# Editing a minibinder against an XRE family regulator

A tryptophan, the only one in the target sequence, sits at one end of the site that this 78-residue minibinder covers on an XRE family transcriptional regulator from Eubacteriales. All structures and changes in binding described here are computed, not measured.

Target: MELRNPIEKQPDDPEKKGNNGMTEKVSTQELWGKLFKANAVEDYLDAAGDCQLPEFTEYIKALCSEKGENAENVIRRGNIESSYGHRLFKGTRKPSRDTVLKLAFGLEMDSDGAQQLLKVARVTALHPRVKRDAVIAYCLYHHKSFTEVQQLLYDNNLPTIGEKT

Starting binder: SEEEAKELVKKINKEIEDLVKNKSKMNEHEMLERLVYILDLIMEEGPKLLTKVQFKMAFMKFQTALDKVREEIERQKQ

Predicted structure:
Amino acid sequence: MELRNPIEKQPDDPEKKGNNGMTEKVSTQELWGKLFKANAVEDYLDAAGDCQLPEFTEYIKALCSEKGENAENVIRRGNIESSYGHRLFKGTRKPSRDTVLKLAFGLEMDSDGAQQLLKVARVTALHPRVKRDAVIAYCLYHHKSFTEVQQLLYDNNLPTIGEKT
Amino acid sequence: SEEEAKELVKKINKEIEDLVKNKSKMNEHEMLERLVYILDLIMEEGPKLLTKVQFKMAFMKFQTALDKVREEIERQKQ
Repeated sequence: MELRNPIEKQPDDPEKKGNNGMTEKVSTQELWGKLFKANAVEDYLDAAGDCQLPEFTEYIKALCSEKGENAENVIRRGNIESSYGHRLFKGTRKPSRDTVLKLAFGLEMDSDGAQQLLKVARVTALHPRVKRDAVIAYCLYHHKSFTEVQQLLYDNNLPTIGEKT
Repeated sequence: SEEEAKELVKKINKEIEDLVKNKSKMNEHEMLERLVYILDLIMEEGPKLLTKVQFKMAFMKFQTALDKVREEIERQKQ
């Protein structure tokens, strides 16, 4: 299967020189074909009931393992109550959206990471046209601390993360 | 082994980070070659070395990188 792209220098005929040598080069259309085929396999697995998304508790444990972080530091940086935070890492509590946002800051995520965490937690994504969400995404993008995002929300008359209504 | 899994995850993450950081300096073909290389690491070595969670995480990061490459390719067409 091949995907066709408009290109001025054609790779479909004789092999184009690549950074790997002089002999052979896969065409742009062949590369697209392989990428498309890989996505189709994952869609099939999802339809068969093997969900593409990891379970939330296992996901946050794996994130800590990848980063060389322990759960205690993440809980502390995210300003999560210690007992509750440890239950999140044991899988005995389902997180609220604001708890997931606290975890995003505790894990020192950028905005892309936070959106993925929200997705895995099955809570509402940050929406850039919602002012509170835009402030939070700005802070994640600029690597602001939890204290800094709380101050910015407060200064803009927006509910802080974790505020009771 | 658990050590080998950590090294594979680290390699995959580094390749993704390098691609995303440098995509504006690449043409479409170069970006796709990098994506296919990353995909091959995940699909060929992942089932041997990674837990299910690690595999899903690696593939999620790959899909995000693919989306960013699609956006960059579209930007370069302007």

The tryptophan, W32, forms a nonpolar patch with target L31, L35 and A38, against which binder helix 2 lies. Helix 3 reaches from this patch to a second one around target P54, Y59 and L63, passing the acidic target residues E42, E66 and D112. Helix 1 meets the target at E66. Each design is made from, and compared with, the parent sequence, meaning the best one so far.

## Design 1: E28L/Q63R

Predicted binding strength for the E28L/Q63R variant is lower than for the parent sequence. On binder helix 2, leucine 28 still touches target T28 and W32 but cannot accept glutamate's hydrogen bond from the tryptophan. On helix 3, arginine 63 gains a hydrogen bond to target N39 and contact with E42, while binder R70 leaves W32. The losses at the tryptophan may outweigh these gains.

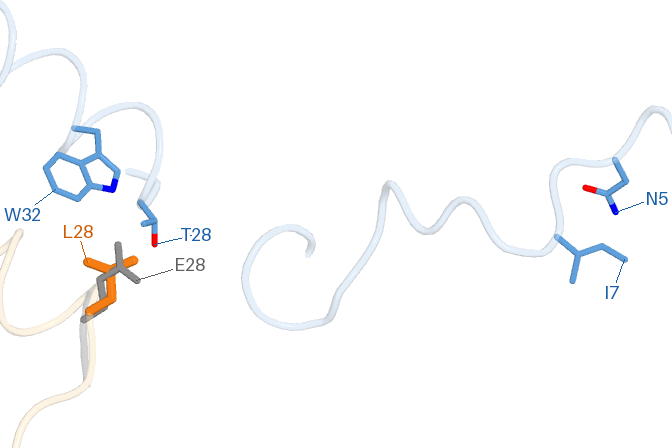
E28L beside target T28 and W32, with the old side chain in gray, the new one in orange and target residues in blue. Only one of the repeated predictions is pictured each time, with dashes for its possible hydrogen bonds; the discussion ignores those that don't recur across predictions.

## Design 2: L39F/M57Y

After L39F/M57Y, the binder is expected to hold the target far more loosely than the parent sequence does. Binder L39 originally rests on target A38, and M57 lies among target Y59, A62 and L63. The variant cannot be placed reliably, so its contacts are unknown; a rigid ring may be too bulky at either site.

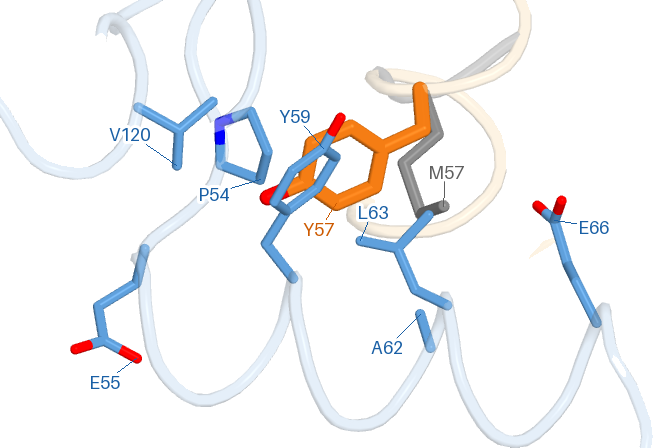
M57Y with target residues including Y59, A62 and L63.

## Design 3: L35Y/K56E

The binder receives L35Y/K56E, and the predicted outcome is a steep decline in binding. In the parent sequence, binder L35 meets the target's own L35, and binder K56 donates a hydrogen bond to the backbone of target C51. No dependable model of the new complex emerges. Tyrosine could crowd the leucine pair, and glutamate cannot replace lysine as a donor.

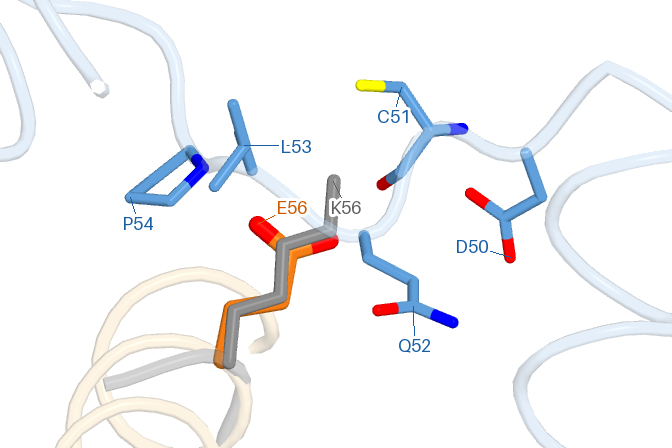
K56E beside the target stretch from D50 to P54.

## Design 4: K6Y/E28N

When K6Y/E28N is set against the parent sequence, the computed binding advantage goes to the parent. Binder position 6, on helix 1, has no lasting target contact before or after. The shorter asparagine 28 gives up both target T28 and the hydrogen bond to W32, which makes it the likelier cause.

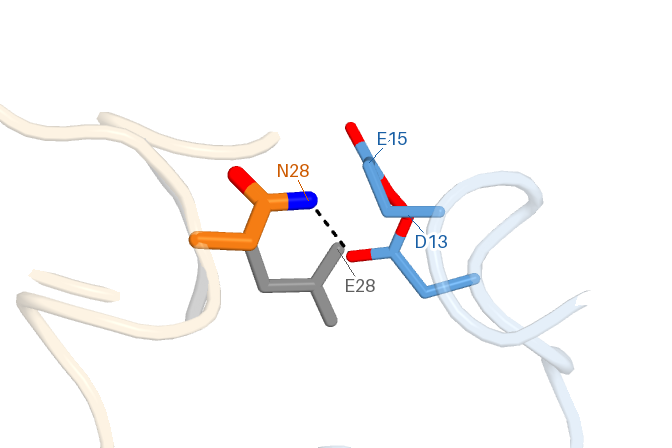
E28N with target D13 and E15.

## Design 5: E33Y/K61H/K68H

With E33Y/K61H/K68H, affinity for the target is predicted to fall sharply. Binder E33 only grazes target K25 and L31, but K61 and K68 on helix 3 form salt bridges with target E66 and D112, respectively. The variant's placement is uncertain, though histidine, short and mostly uncharged, probably sustains neither bridge.

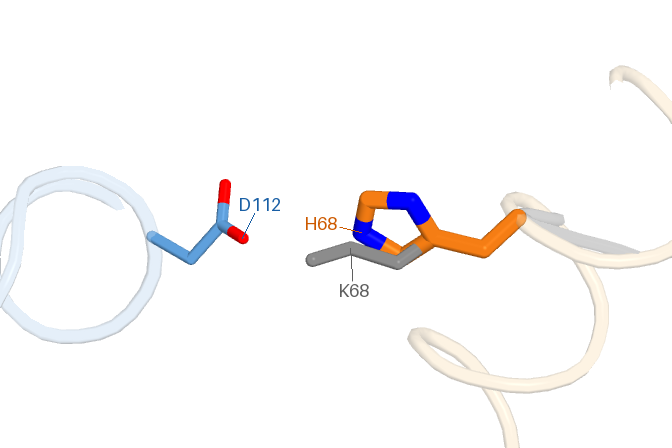
K68H with target D112.

## Design 6: H29Y/V36Y

Should H29Y/V36Y be adopted, the target is expected to be held much more weakly. Both edits lie on helix 2. Tyrosine 29 keeps histidine's hydrogen bond to the backbone of target V26 but loses the one to T28. Tyrosine 36 loses valine's contact with target L35, and the salt bridge from binder D40 to target K34 disappears. Added contacts with target K25 and P54 apparently do not compensate.

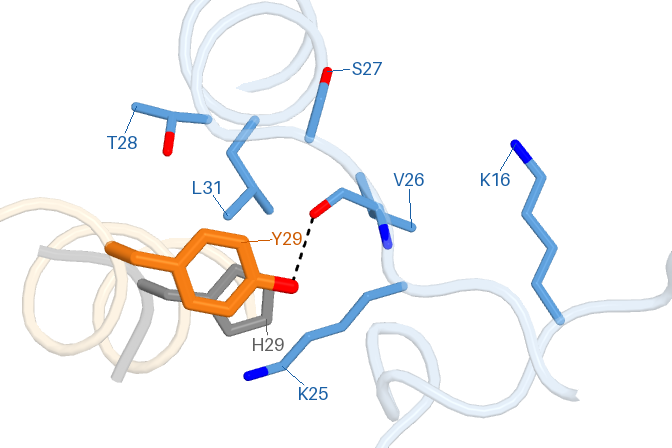
H29Y with target K25 through T28 and L31.

## Design 7: L32F/K56L

Modelled binding for the L32F/K56L variant is weaker than for the parent sequence. Phenylalanine 32 keeps target L31 and W32 and also reaches L35, while leucine 56 stays against target Q52 and P54 without bonding to C51. The links from binder H29 to target T28 and from binder D40 to target K34 also break. Extra nonpolar contact seems a poor exchange for these polar interactions.

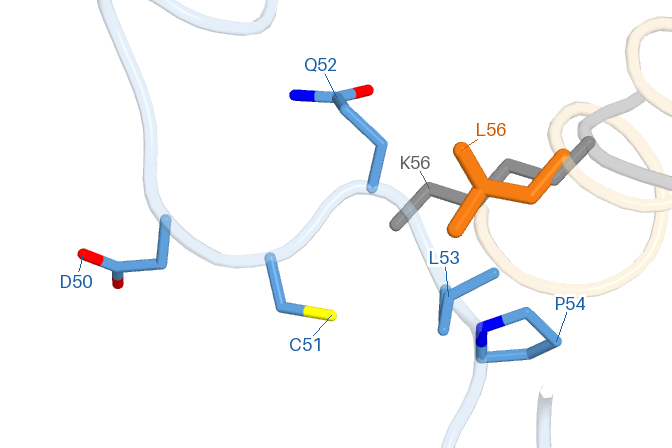
K56L beside target residues D50 to P54.

## Design 8: H29Y/M57F

After H29Y/M57F, the binder's predicted hold is far looser than that of the parent sequence. The edits replace the histidine that bonds to target V26 and T28 and the flexible methionine beside target Y59. No trustworthy arrangement is found. Each position has now taken a larger aromatic residue in two much poorer designs, though never as a lone edit.

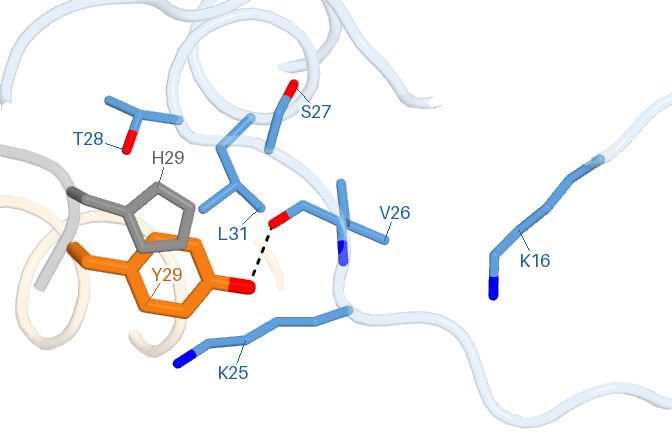
H29Y with target residues including V26, S27 and T28.

## Design 9: E28H/K68Y

The edits E28H/K68Y are made, and the computed result is a large drop in binding. Histidine 28 makes no stable contact with target T28 or W32. Tyrosine 68 hydrogen-bonds to target D112, but without lysine's charge there is no salt bridge. Binder K56 also loses its bond to target C51, so the drop may reflect losses across the whole interface.

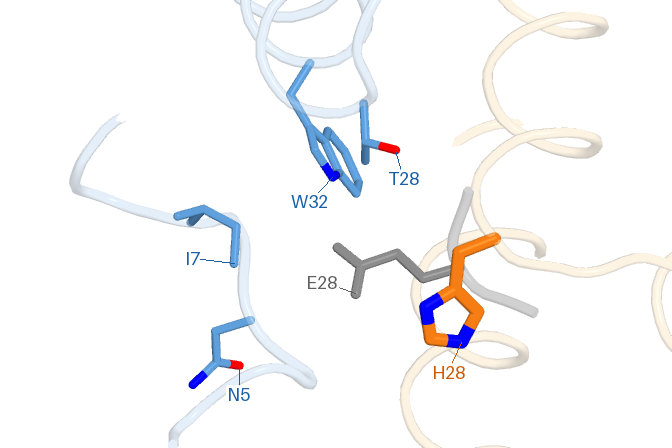
E28H with target N5, I7, T28 and W32.

## Design 10: K6N/L32M

Between K6N/L32M and the parent sequence, predicted binding favors the parent. Binder position 6 again stays off the target. Methionine 32 retains target L31 and W32, and both it and binder L39 gain contact with target L35, while binder H29 slips off target L31. These contacts do not clearly explain the decline.

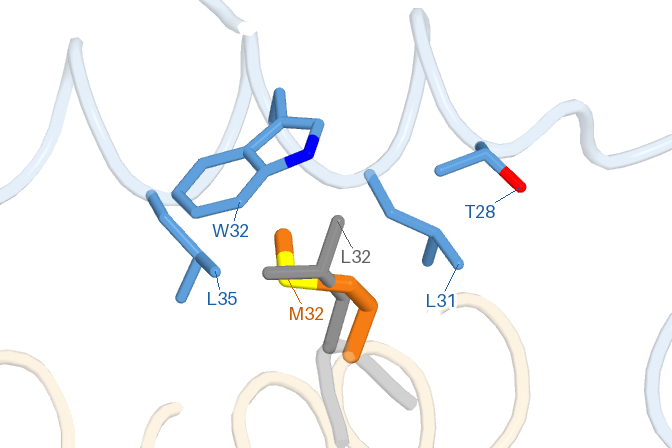
L32M among target T28, L31, W32 and L35.

## Design 11: N13Y/D40P

With N13Y/D40P, affinity is expected to decrease greatly. In the parent sequence, N13 on helix 1 hydrogen-bonds to target E66, and D40 on helix 2 pairs with target K34. The variant has no reliable binding geometry. Proline removes the charge and, lacking a backbone NH, may also distort the helix.

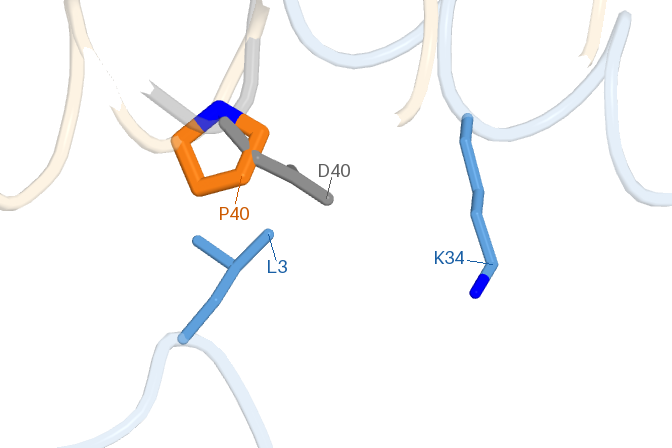
D40P with target L3 and K34.

## Design 12: D40S/K68I

If D40S/K68I is adopted, the prediction is a weaker hold on the target. The salt bridges to target K34 and D112 both vanish, and neither serine nor isoleucine makes a lasting contact instead. This suggests that at least one of the charge pairs contributes.

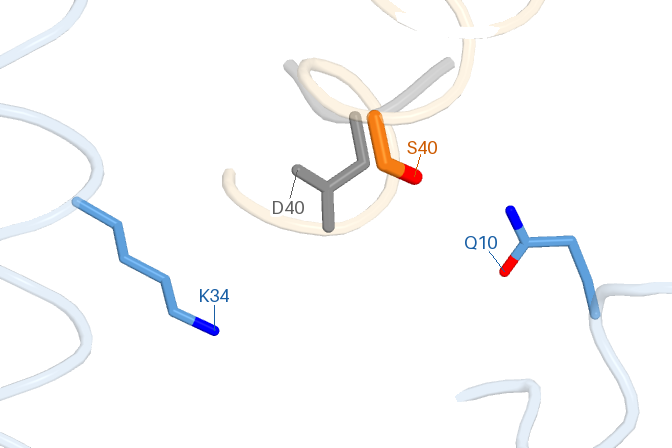
D40S with target Q10 and K34.

## Design 13: E28Q/V36F/F59H

Computed binding strength for E28Q/V36F/F59H is far below that of the parent sequence. Glutamine 28 bonds to target T28 instead of W32, and histidine 59 stays against target E42. Phenylalanine 36 loses target L35, and binder H29 and D40 lose their bonds to target T28 and K34. The salt bridge also breaks in the design with tyrosine 36, suggesting that a ring here disturbs the target lysine.

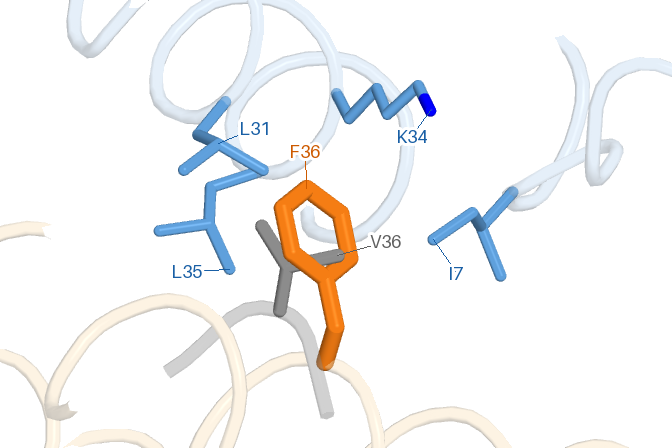
V36F with target I7, L31, K34 and L35.

## Design 14: V53I/K61R/L66Q

After V53I/K61R/L66Q, the binder is predicted to hold the target more tightly than the parent sequence, until now the starting binder. All three edits lie on helix 3. Isoleucine 53, one carbon larger than valine, keeps target E58 and adds P54. Arginine 61 preserves the salt bridge with target E66. Glutamine 66 hydrogen-bonds to target N39, which leucine only brushes. Any of these could help, and all are carried forward in the new parent sequence.

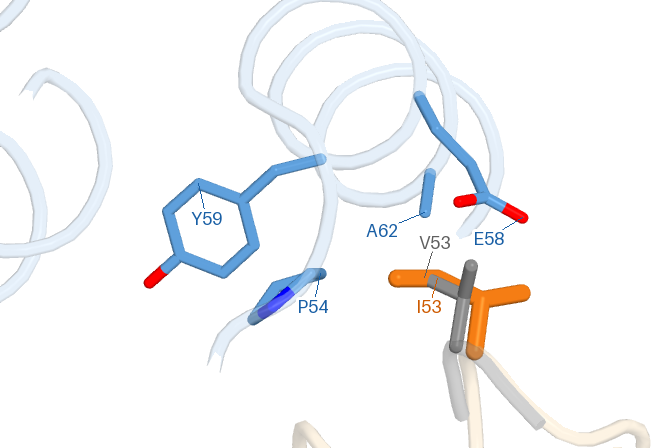
V53I with target P54, E58, Y59 and A62.

## Design 15: K23L/F59K

The binder receives K23L/F59K, and the modelled outcome is an improvement in binding. Position 23, on helix 1, has no persistent target contact in either form. On helix 3, phenylalanine 59 merely leans on target E42, whereas lysine adds a salt bridge to it and a hydrogen bond to target Q52. Charge pairing is a plausible cause, although the binder also shifts on the target and the edits are not separated. Both enter the parent sequence.

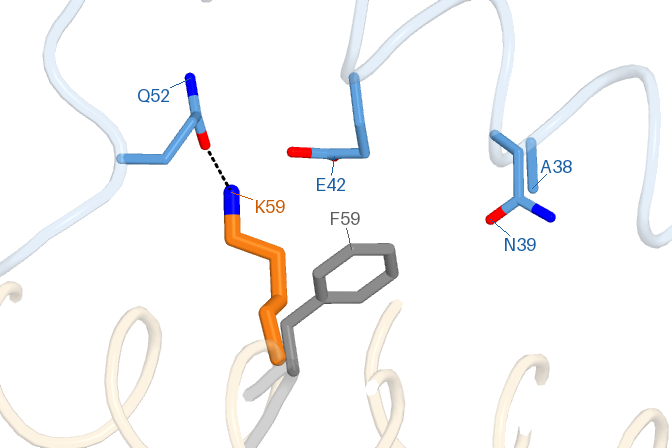
F59K with target A38, N39, E42 and Q52.

## Design 16: K59A/R61L

Comparing K59A/R61L with the parent sequence gives the parent a wide advantage in predicted binding. Neither alanine nor leucine can form the salt bridges that helix 3 makes with target E42 and E66. The variant's position on the target is unresolved, but the result is consistent with this acidic surface preferring positive partners.

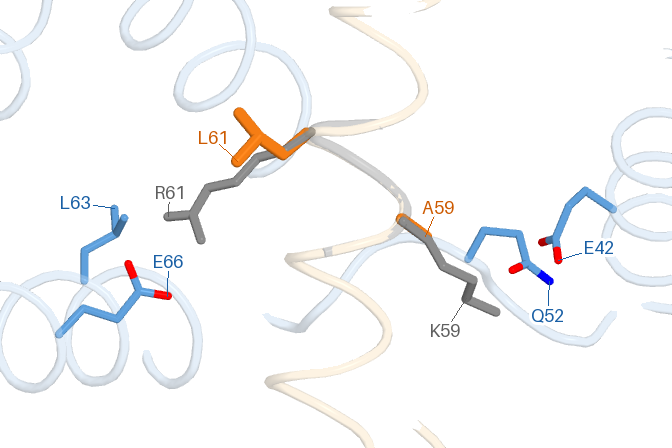
K59A/R61L with target E42, Q52, L63 and E66.

## Design 17: L49N/M60L

With L49N/M60L, affinity for the target is expected to increase. Position 49, on helix 2, makes no regular target contact before or after. Leucine 60 keeps methionine's contacts with target Y59 and Q116 but loses P54, while binder K56 and T64 settle against target Q52 and D112, respectively. Leucine may let helix 3 seat better, though the contacts leave the cause open. Both edits join the parent sequence.

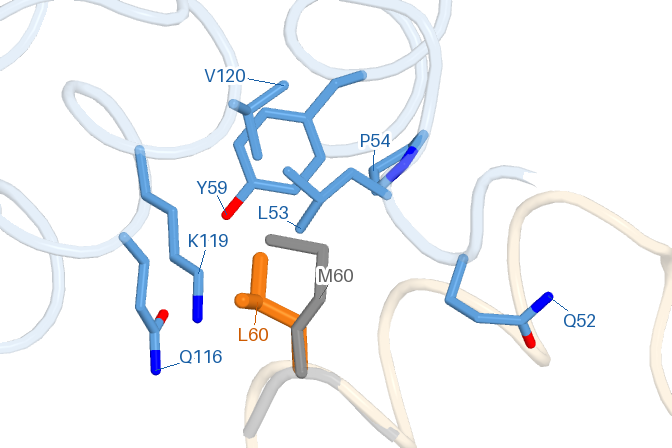
M60L with target residues including P54, Y59, Q116 and V120.

## Design 18: N13G/L32E/R70Q

Should N13G/L32E/R70Q be adopted, the target is predicted to be held far more weakly. In the parent sequence, binder N13 now hardly reaches target E66, but binder L32 and R70 both rest on target W32. The new complex cannot be modelled with confidence. Glutamate would bring charge into a nonpolar patch, glutamine offers less reach than arginine, and glycine may loosen helix 1. None is retained.

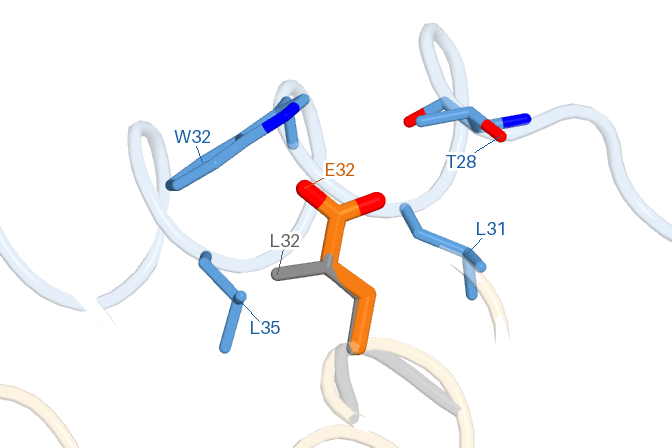
L32E with target T28, L31, W32 and L35.

## What the target wants from a binder

Design 17 is the best overall, carrying K23L/L49N/V53I/F59K/M60L/K61R/L66Q. Its predicted binding is far better than that of the starting binder, and its interface is modelled with confidence.

Final binder: SEEEAKELVKKINKEIEDLVKNLSKMNEHEMLERLVYILDLIMEEGPKNLTKIQFKMAKLRFQTAQDKVREEIERQKQ

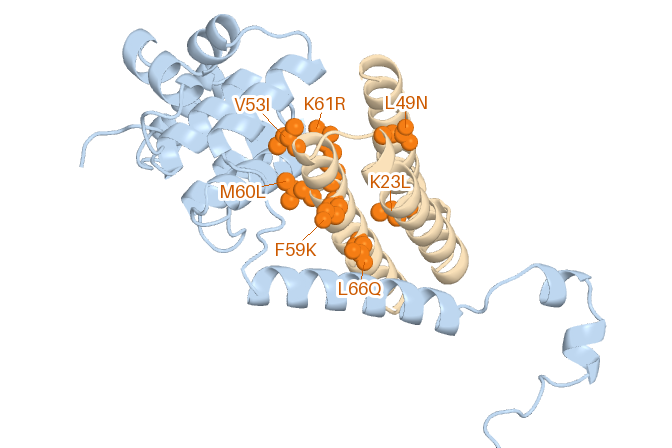
The final complex, with the target in pale blue, the binder in pale orange and side chains that differ from the start as orange spheres.

Because edits always come in groups, preferences at single positions are inferences. Around target W32, the predictions favor keeping compact aliphatic side chains at binder L32, L35, V36 and L39. They also favor the polar residues flanking them: binder E28 for target W32, H29 for target V26 and T28, and D40 for target K34.

On helix 3, they favor positive residues at binder positions 59, 61 and 68, opposite target E42, E66 and D112. Binder I53, M57 and L60 supply nonpolar contact around target P54 and Y59, while binder K56 and Q66 supply hydrogen bonds to target C51 and N39. The changes to avoid, by these predictions, are larger aromatic residues at binder positions 29, 32, 35, 36, 39 and 57, charge in the nonpolar patch, proline within helix 2, and edits that surrender a salt bridge or the hydrogen bond to the tryptophan.